# Side-chain changes in a nanobody against ribosomal protein bS6

A tryptophan on a β-strand, with a tyrosine and a phenylalanine for neighbours, was the landmark of this binding site. It belonged to the target, small ribosomal subunit protein bS6 from a Candidatus Saccharibacteria bacterium. All structures here were computed rather than measured, so every effect on binding is a prediction.

Target sequence: MRNYEIAVVLHPDLEIDLAATLEKIENIITKNGGKINKKDNWGKRKLAYKINKQDWGIYVFYEVSIDGVKVNKINQTLRITEEVMRYLIVSLENIRYINKPQKKSTTKPKASKEVKETKEGDKE

Starting nanobody: QVQLVESGGALVQPGGSLRLSCAASGFTYPPLFMRWYRQAPGKEREWVAGMAVESGATSYEDSVKGRFTISRDDARNTVYLQMNSLKPEDTAVYYCNVISELVYWGQGTQVTVSS

Structure prediction before any mutation:
Amino acid sequence: MRNYEIAVVLHPDLEIDLAATLEKIENIITKNGGKINKKDNWGKRKLAYKINKQDWGIYVFYEVSIDGVKVNKINQTLRITEEVMRYLIVSLENIRYINKPQKKSTTKPKASKEVKETKEGDKE
Amino acid sequence: QVQLVESGGALVQPGGSLRLSCAASGFTYPPLFMRWYRQAPGKEREWVAGMAVESGATSYEDSVKGRFTISRDDARNTVYLQMNSLKPEDTAVYYCNVISELVYWGQGTQVTVSS
């Protein structure tokens, strides 16, 4: 079992019965032994640039746990799923959370620019 | 290599405004989604706002809709979160998140809304 992010962009006309479409997408995942750990549904969103000649798309994000040997089957199934205009599957394994701001600091400069608020903002 | 640098977190009074920024660099694959999350003390990290880079679509969690605006500098891979009408409930560490060939997180910037 490994962790993945799956994002789908669905055809905007599916908003009318979105629950049924989402169940179909989620069944593709669960029928392959996947567990859905988190779901972020952005809903129907206006696009600044068209996707599949549409001015709108429905964006949904899933964090899932899936046996890595099953991911290719999910990929193949999503590719041929008519409701899906775009999708991606990105592994979450071995991802390093990065960015340390250049150091601080610490020590020592001070902090004080301030700011126009009536309260101070930074801690050192 | 890949770097995400957040800045702009501060202490402000209720009703105040802040602008957070996330400068993304070092990507060999272009970013596909740029998102903001936050985590208040004792709570789980929650999604706040996001942008699909290819399409320009933006989305917001209900409690911030109308108060927060995500935007992007077209000349750079920098995403902003304009935060207006801030409330004590918005107090959290705010994290930049980018989906590209992998999923990347920044280290966070503290926002505190307090009298």
């Amino acid at each position: 079992m490994r962790n993945y992010e799956i994002a789908v962009v669905l055809h905007p006309d599916l908003e009318i019965d979105l629950a049924a479409t989402l169940e179909k997408i989620e069944n593709i995942i669960t029928k392959n032994g996947g567990k859905i750990n988190k779901k972020d549904n952005w809903g129907k969103r206006k696009l600044a640039y068209k996707i599949n000649k549409q001015d709108w798309g429905i964006y949904v994000f899933y964090e899932v746990s899936i046996d890595g040997v099953k991911v290719n089957k999910i990929n193949q199934t999503l590719r041929i799923t008519e409701e899906v205009m775009r999708y991606l599957i990105v592994s979450l394994e071995n991802i390093r959370y990065i960015n340390k701001p250049q150091k601080k600091s610490t020590t020592k400069p001070k902090a004080s620019k301030e700011v126009k608020e009536t309260k101070e903002g930074d801690k050192e | 290599q890949v770097q995400l640098v957040e800045s702009g977190g501060a202490l402000v009074q209720p009703g105040g405004s802040l602008r957070l920024s996330c400068a993304a660099s070092g990507f060999t694959y272009p970013p596909l989604f740029m998102r903001w999350y936050r985590q208040a003390p004792g709570k789980e990290r929650e999604w706040v706002a996001g942008m699909a880079v290819e399409s320009g679509a933006t989305s917001y969690e209900d409690s911030v809709k109308g108060r927060f605006t995500i935007s992007r500098d077209d000349a750079r891979n920098t995403v902003y979160l304009q935060m207006n009408s801030l409330k004590p409930e918005d107090t959290a560490v705010y994290y930049c998140n980018v989906i590209s060939e992998l999923v990347y997180w920044g280290q966070g910037t503290q926002v505190t809304v307090s009298s």

Numbering runs sequentially along each chain, without an antibody scheme. In the starting model, the binder's Phe33 lay against the target's aromatic trio of Trp42, Tyr59 and Phe61, and also reached Ala7 and Leu88. The binder's CDR2 met the target loop around Leu47, while CDR3 reached Val90 and Leu92. Each variant was made from the current lead, initially this starting design, and compared with it.

## Ser55→Asn

If Ser55→Asn were made, binding would probably be compromised. In CDR2, the serine had rested against the target's Leu47, hydrogen-bonded to Tyr59 and formed a backbone hydrogen bond with Ala48. The variant could not be placed confidently on the target. Asparagine is also polar, but its longer amide side chain may not have fitted a space suited to a hydroxyl.

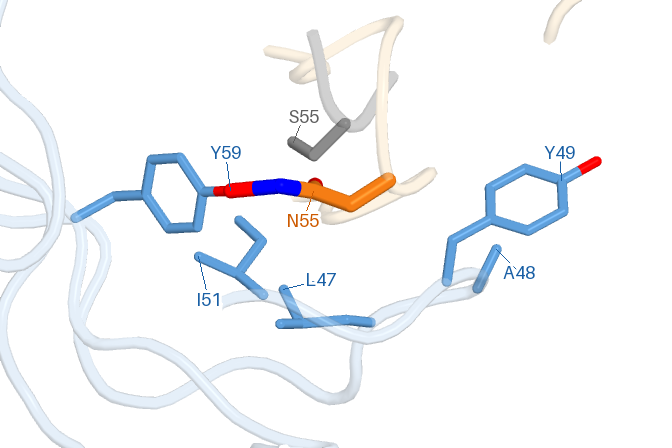
Ser55→Asn near the target's Leu47, Ala48 and Tyr59, with the old side chain gray, the new one orange and target residues blue. Throughout, dashed lines are the polar contacts of just the one model drawn; the text counts only contacts that most of the models share.

## Ile99→Leu

The binder with Ile99→Leu was expected to bind far more avidly than the current lead. This CDR3 isoleucine had contacted the target's Glu5 and Phe61, whereas leucine met Leu88 and Val90 in a shifted pose. Leucine branches one carbon farther from the backbone, which may have let it settle against that hydrophobic pair.

The shift brought the binder's Leu4, Leu32 and Glu54 against the target's Ile98, Leu88 and Ile51, respectively. In exchange, the binder's Phe33 left Leu88, its Arg35 left Trp42, and its Tyr37 lost a hydrogen bond to Asp40. The benefit may therefore have come from the whole rearrangement. This variant became the current lead.

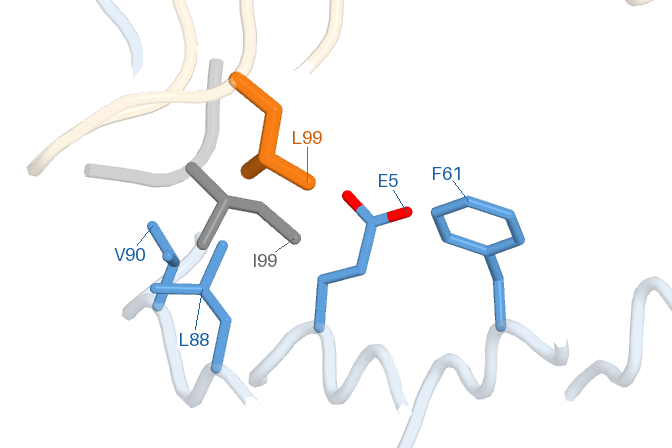
Ile99→Leu with the target's Glu5, Phe61, Leu88 and Val90.

## Leu99→Val

The Leu99→Val variant showed greatly reduced predicted binding. Leucine had reached the target's Leu88 and Val90, but valine yielded no reliable model of the complex. Valine is shorter and, like isoleucine, branches at the β-carbon, so it probably could not fill the same space.

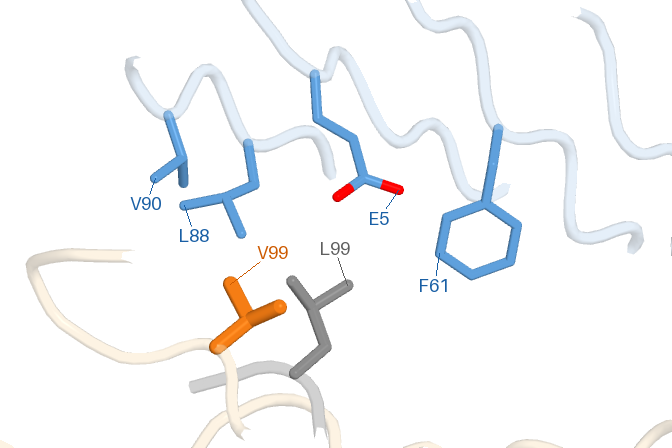
Leu99→Val with the target's Glu5, Phe61, Leu88 and Val90.

## Thr58→Asp

Within the binder, the Thr58→Asp change left predicted affinity about the same. Both the old and the new CDR2 residue only grazed the target's Arg45. An acid near an arginine might look attractive, but no salt bridge appeared, suggesting that this position was too peripheral to benefit. The current lead kept threonine.

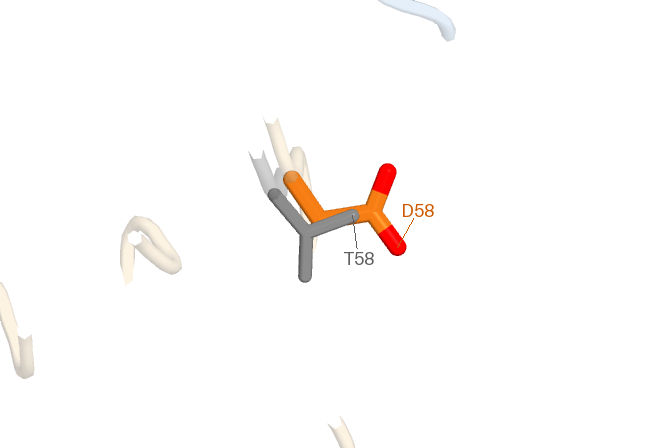
Thr58→Asp, with no target residue close enough to be drawn.

## Gly50→Phe

Had Gly50→Phe been adopted, binding would probably have been severely compromised. The CDR2 glycine had just brushed the target's Trp42, and phenylalanine left the binding arrangement uncertain. A ring could in principle stack with tryptophan, but here there was probably no room for one. A residue that makes little contact can still matter by being small.

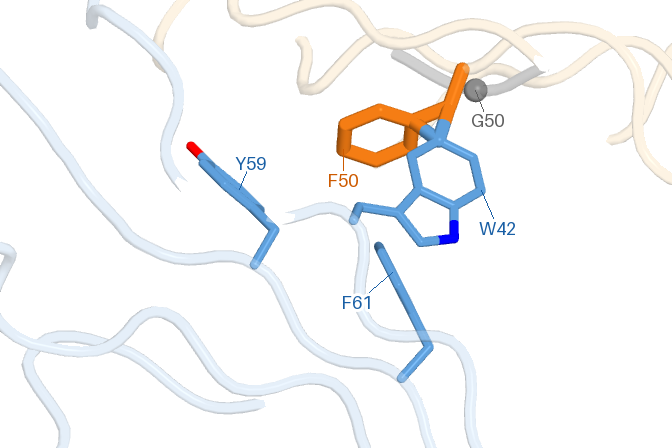
Gly50→Phe beside the target's Trp42, Tyr59 and Phe61.

## Ser55→Gly

The binder with Ser55→Gly was predicted to bind less avidly than the current lead. In that lead, serine nestled against the target's Leu47 and Ile51, hydrogen-bonded to Tyr59, and made backbone hydrogen bonds with Ala48 and Tyr49. Glycine kept only the backbone bonds.

New contacts from the binder's Phe33 to the target's Leu88, and from its Glu54 to Arg86, did not compensate. Together with the asparagine result, this suggested that the site favored a side chain that was both small and able to hydrogen-bond.

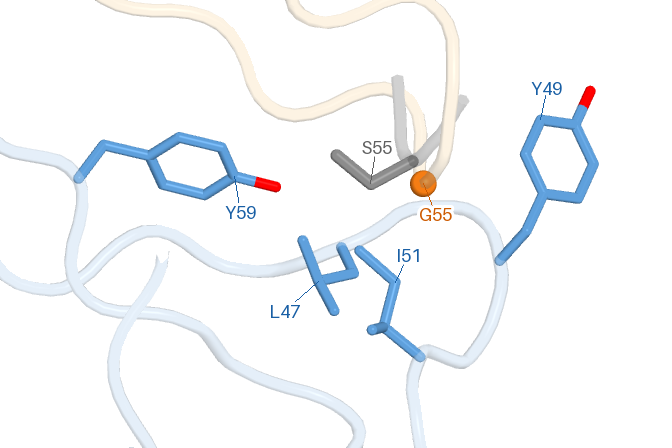
Ser55→Gly with the target's Leu47, Tyr49, Ile51 and Tyr59.

## Leu99→Asp

The Leu99→Asp variant showed a large drop in predicted binding. Leucine's fit against the target's Leu88 and Val90 gave way to a complex that could not be modelled with confidence. Aspartate has a similar branching pattern, but burying its charge among hydrophobic residues, close to the target's acidic Glu5, would likely have been costly.

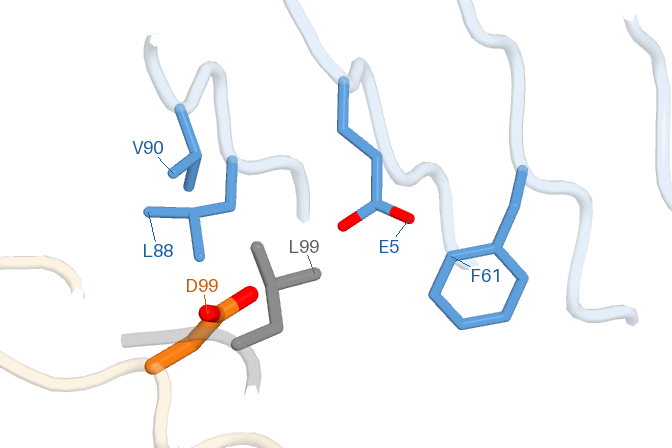
Leu99→Asp with the target's Glu5, Phe61, Leu88 and Val90.

## Arg35→Asn

Within the binder, the Arg35→Asn change sharply decreased predicted affinity. This CDR1 arginine had formed a salt bridge with the target's Glu5, and with asparagine no dependable pose emerged. The shorter, neutral side chain presumably had neither the reach nor the charge to partner the glutamate.

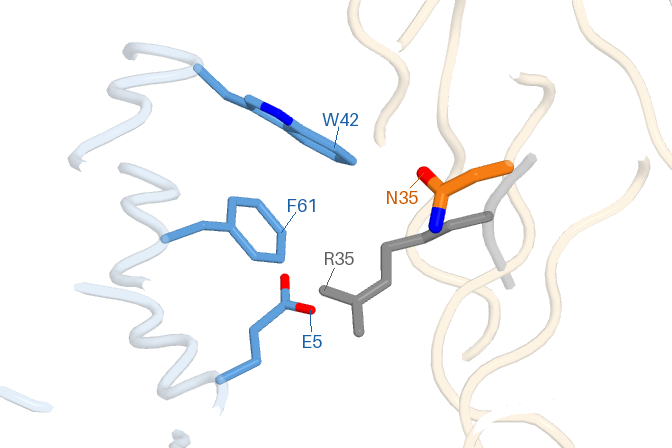
Arg35→Asn with the target's Glu5, Trp42 and Phe61.

## Leu32→Tyr

If Leu32→Tyr were made, binding would probably be improved. Both CDR1 residues lay against the target's Leu88, so the partner was unchanged, although tyrosine's broad ring may have covered it better. Elsewhere, the binder's Leu99 added a contact with the target's Glu5, hinting at a snugger fit nearby. This variant became the current lead, carrying Ile99→Leu + Leu32→Tyr.

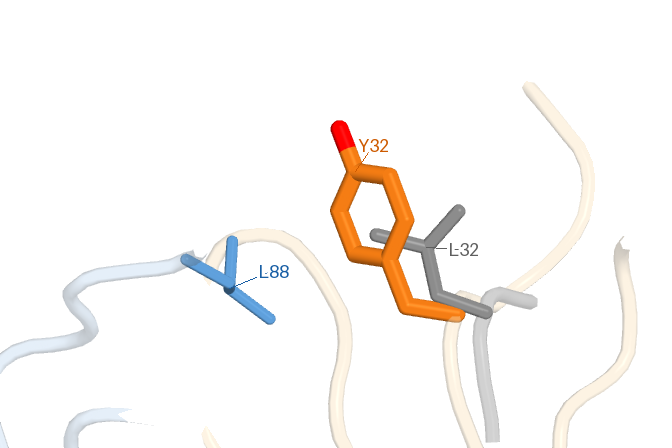
Leu32→Tyr beside the target's Leu88.

## Ala57→Ile

The binder with Ala57→Ile was expected to bind far less avidly than the current lead. The methyl group of this CDR2 alanine had sat against the target's Tyr59, while the isoleucine variant found no convincing placement. Extra hydrophobic bulk helps only where there is space to fill, and here it may have pushed the surfaces apart.

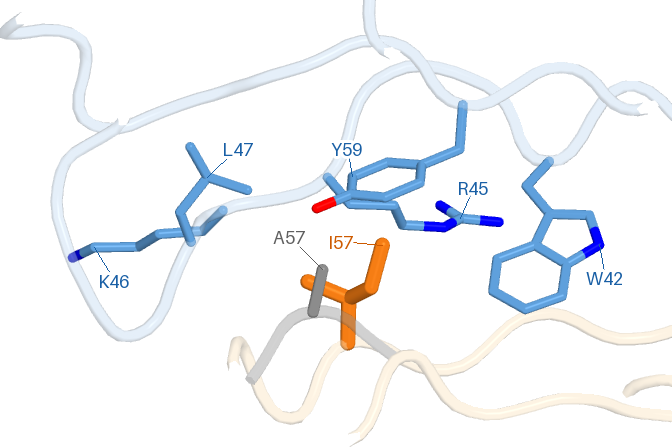
Ala57→Ile with the target's Trp42, Arg45, Leu47 and Tyr59.

## Leu99→Ile

The Leu99→Ile variant, which restored the original residue alongside Tyr32, showed much weaker predicted binding. Leucine had touched the target's Glu5, Leu88 and Val90, and isoleucine retained only Glu5. The binder's Val103 gained the target's Val90 but lost Ile95, and its Phe33 came away from Trp42.

Because leucine and isoleucine are isomers, this comparison pointed to shape. Across the variants at this position, the site seemed to favor a nonpolar side chain with leucine's particular branching.

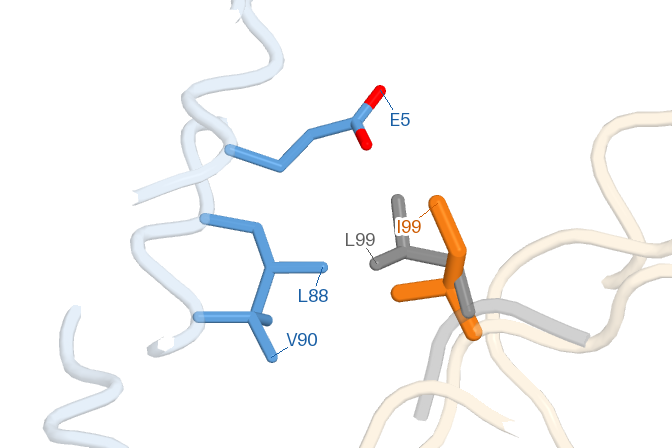
Leu99→Ile with the target's Glu5, Leu88 and Val90, the old binder laid onto the new pose.

## Glu54→Tyr

Within the binder, the Glu54→Tyr change greatly decreased predicted affinity. In the current lead, this CDR2 glutamate leaned on the target's Ile51 and formed a salt bridge with Arg86. Tyrosine did neither and only skimmed Tyr49. The binder's Leu99 picked up the target's Phe61, but that apparently could not make up for losing both the charge pair and the packing.

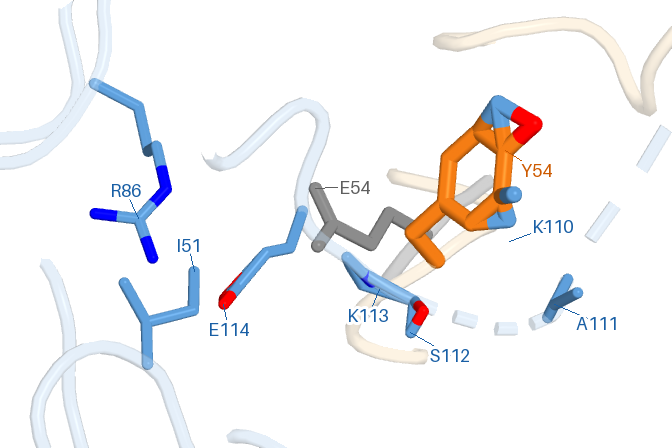
Glu54→Tyr with target residues including Ile51 and Arg86.

## Tyr32→Val

Had Tyr32→Val been adopted, binding would probably have been weakened. Valine still touched the target's Leu88, as tyrosine had, so the contacts alone did not explain the difference. Tyrosine's advantage over both leucine and valine was consistent with a preference for a larger, flatter surface here.

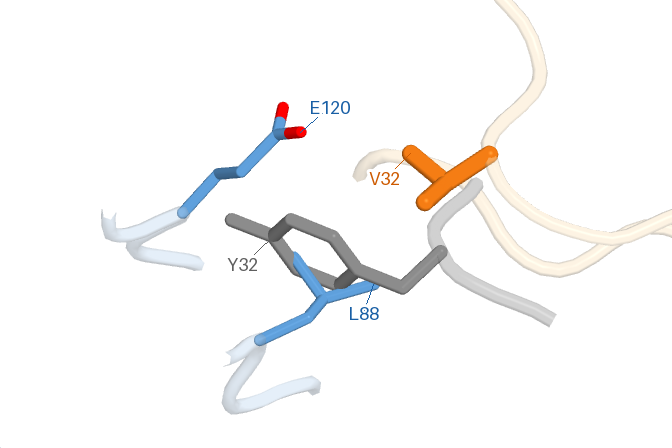
Tyr32→Val with the target's Leu88 and Glu120.

## Arg35→Asp

The binder with Arg35→Asp was predicted to bind far less avidly than the current lead. The salt bridge to the target's Glu5 was no longer possible, and the model gave no trustworthy docking arrangement. Aspartate may have repelled the glutamate, but neutral asparagine had also fared badly, so losing the long, positive side chain was probably damaging enough.

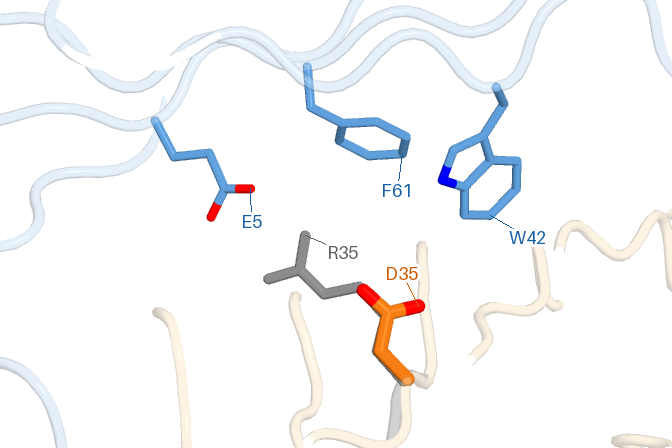
Arg35→Asp with the target's Glu5, Trp42 and Phe61, the variant laid onto the earlier design's pose.

## Val103→Ala

The Val103→Ala variant showed reduced predicted binding. This CDR3 valine had fitted against the target's Leu92 and Ile95 and made a backbone hydrogen bond with Arg96. Alanine made only glancing contact with those residues and with Val90 and Ser91.

The effects spread, as the binder's Leu99 lost the target's Leu88 and Val90, and its Phe33 lost Trp42. Valine's bulk therefore seemed to help seat the wider interface.

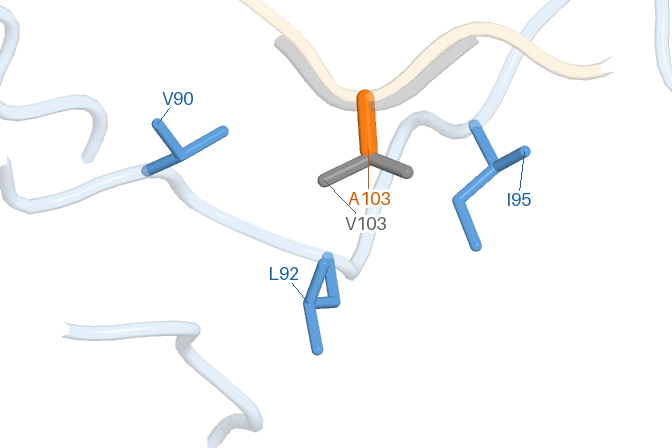
Val103→Ala with the target's Val90, Leu92 and Ile95, the old binder laid onto the new pose.

## Ser55→Asp

Within the binder, the Ser55→Asp change lowered predicted affinity by a large margin. Serine had been tucked against the target's Leu47 and Ile51, hydrogen-bonded to Tyr59 and to the backbone of Ala48 and Tyr49. With aspartate, no pose could be assigned confidently. It probably shared asparagine's excess size and added the cost of a charge in a confined, partly hydrophobic spot.

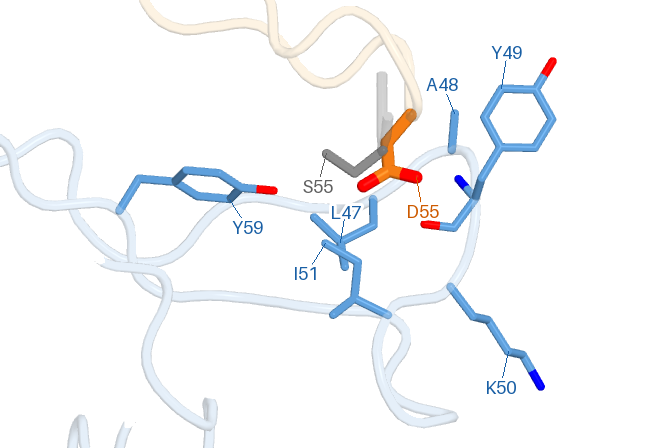
Ser55→Asp with the target's Leu47, Ala48, Tyr49, Ile51 and Tyr59, the variant laid onto the earlier design's pose.

## Ser59→Thr

If Ser59→Thr were made, binding would probably be badly compromised. The binder's CDR2 serine had rested on the target's Trp42, and threonine kept that contact while adding Arg45. Elsewhere, the binder's Leu102 gained the target's Asn94, and its Leu99 lost Glu5. The extra methyl may have nudged the interface out of position, but these contacts did not account for so large an effect.

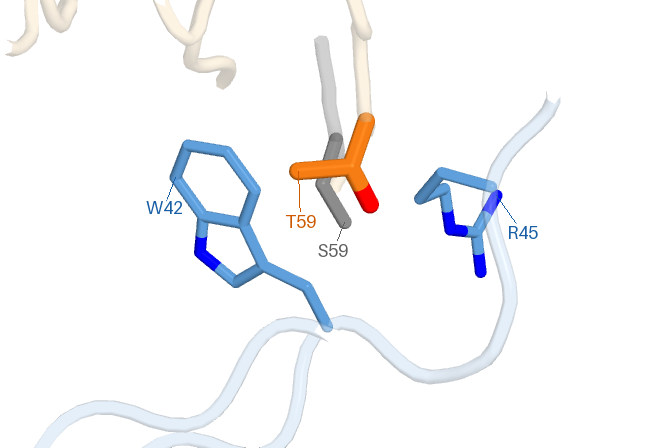
Ser59→Thr with the target's Trp42 and Arg45.

## The final design: Ile99→Leu + Leu32→Tyr

The best design overall carried Ile99→Leu + Leu32→Tyr. Its predicted binding was far better than that of the starting nanobody, and its interface was modelled with confidence.

Final nanobody: QVQLVESGGALVQPGGSLRLSCAASGFTYPPYFMRWYRQAPGKEREWVAGMAVESGATSYEDSVKGRFTISRDDARNTVYLQMNSLKPEDTAVYYCNVLSELVYWGQGTQVTVSS

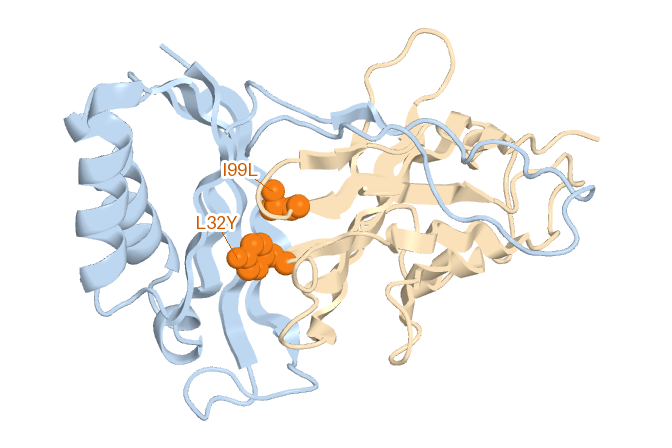
The whole final complex, with the target pale blue, the binder pale orange and the side chains that differ from the start as orange spheres.

## What this target wants from a binder

The predictions favored well-shaped hydrophobic contacts: leucine at binder position 99 against the target's Leu88 and Val90, tyrosine at 32 over Leu88, and valine at 103 against Leu92 and Ile95. They also favored keeping the charge pairs, the binder's Arg35 with the target's Glu5 and its Glu54 with Arg86.

Around the target's Trp42, Tyr59 and neighbouring loop, the preference was for small binder residues: Gly50, Ser55, Ala57 and Ser59, with Ser55 supplying a hydroxyl to Tyr59. Position 58 tolerated aspartate without benefit.

Other contacts stood in the final model but were never varied. The binder's Phe33 covered the aromatic trio, and its Tyr104, Trp105 and Gln107 ran along the target's Ile95 to Asn99 stretch, with Trp105 making backbone hydrogen bonds there.

The predictions argued against added bulk at binder positions 50, 55, 57 and 59, β-branching or an acid at 99, smaller side chains at 32 or 103, removal of the Ser55 side chain, and the loss of either salt bridge.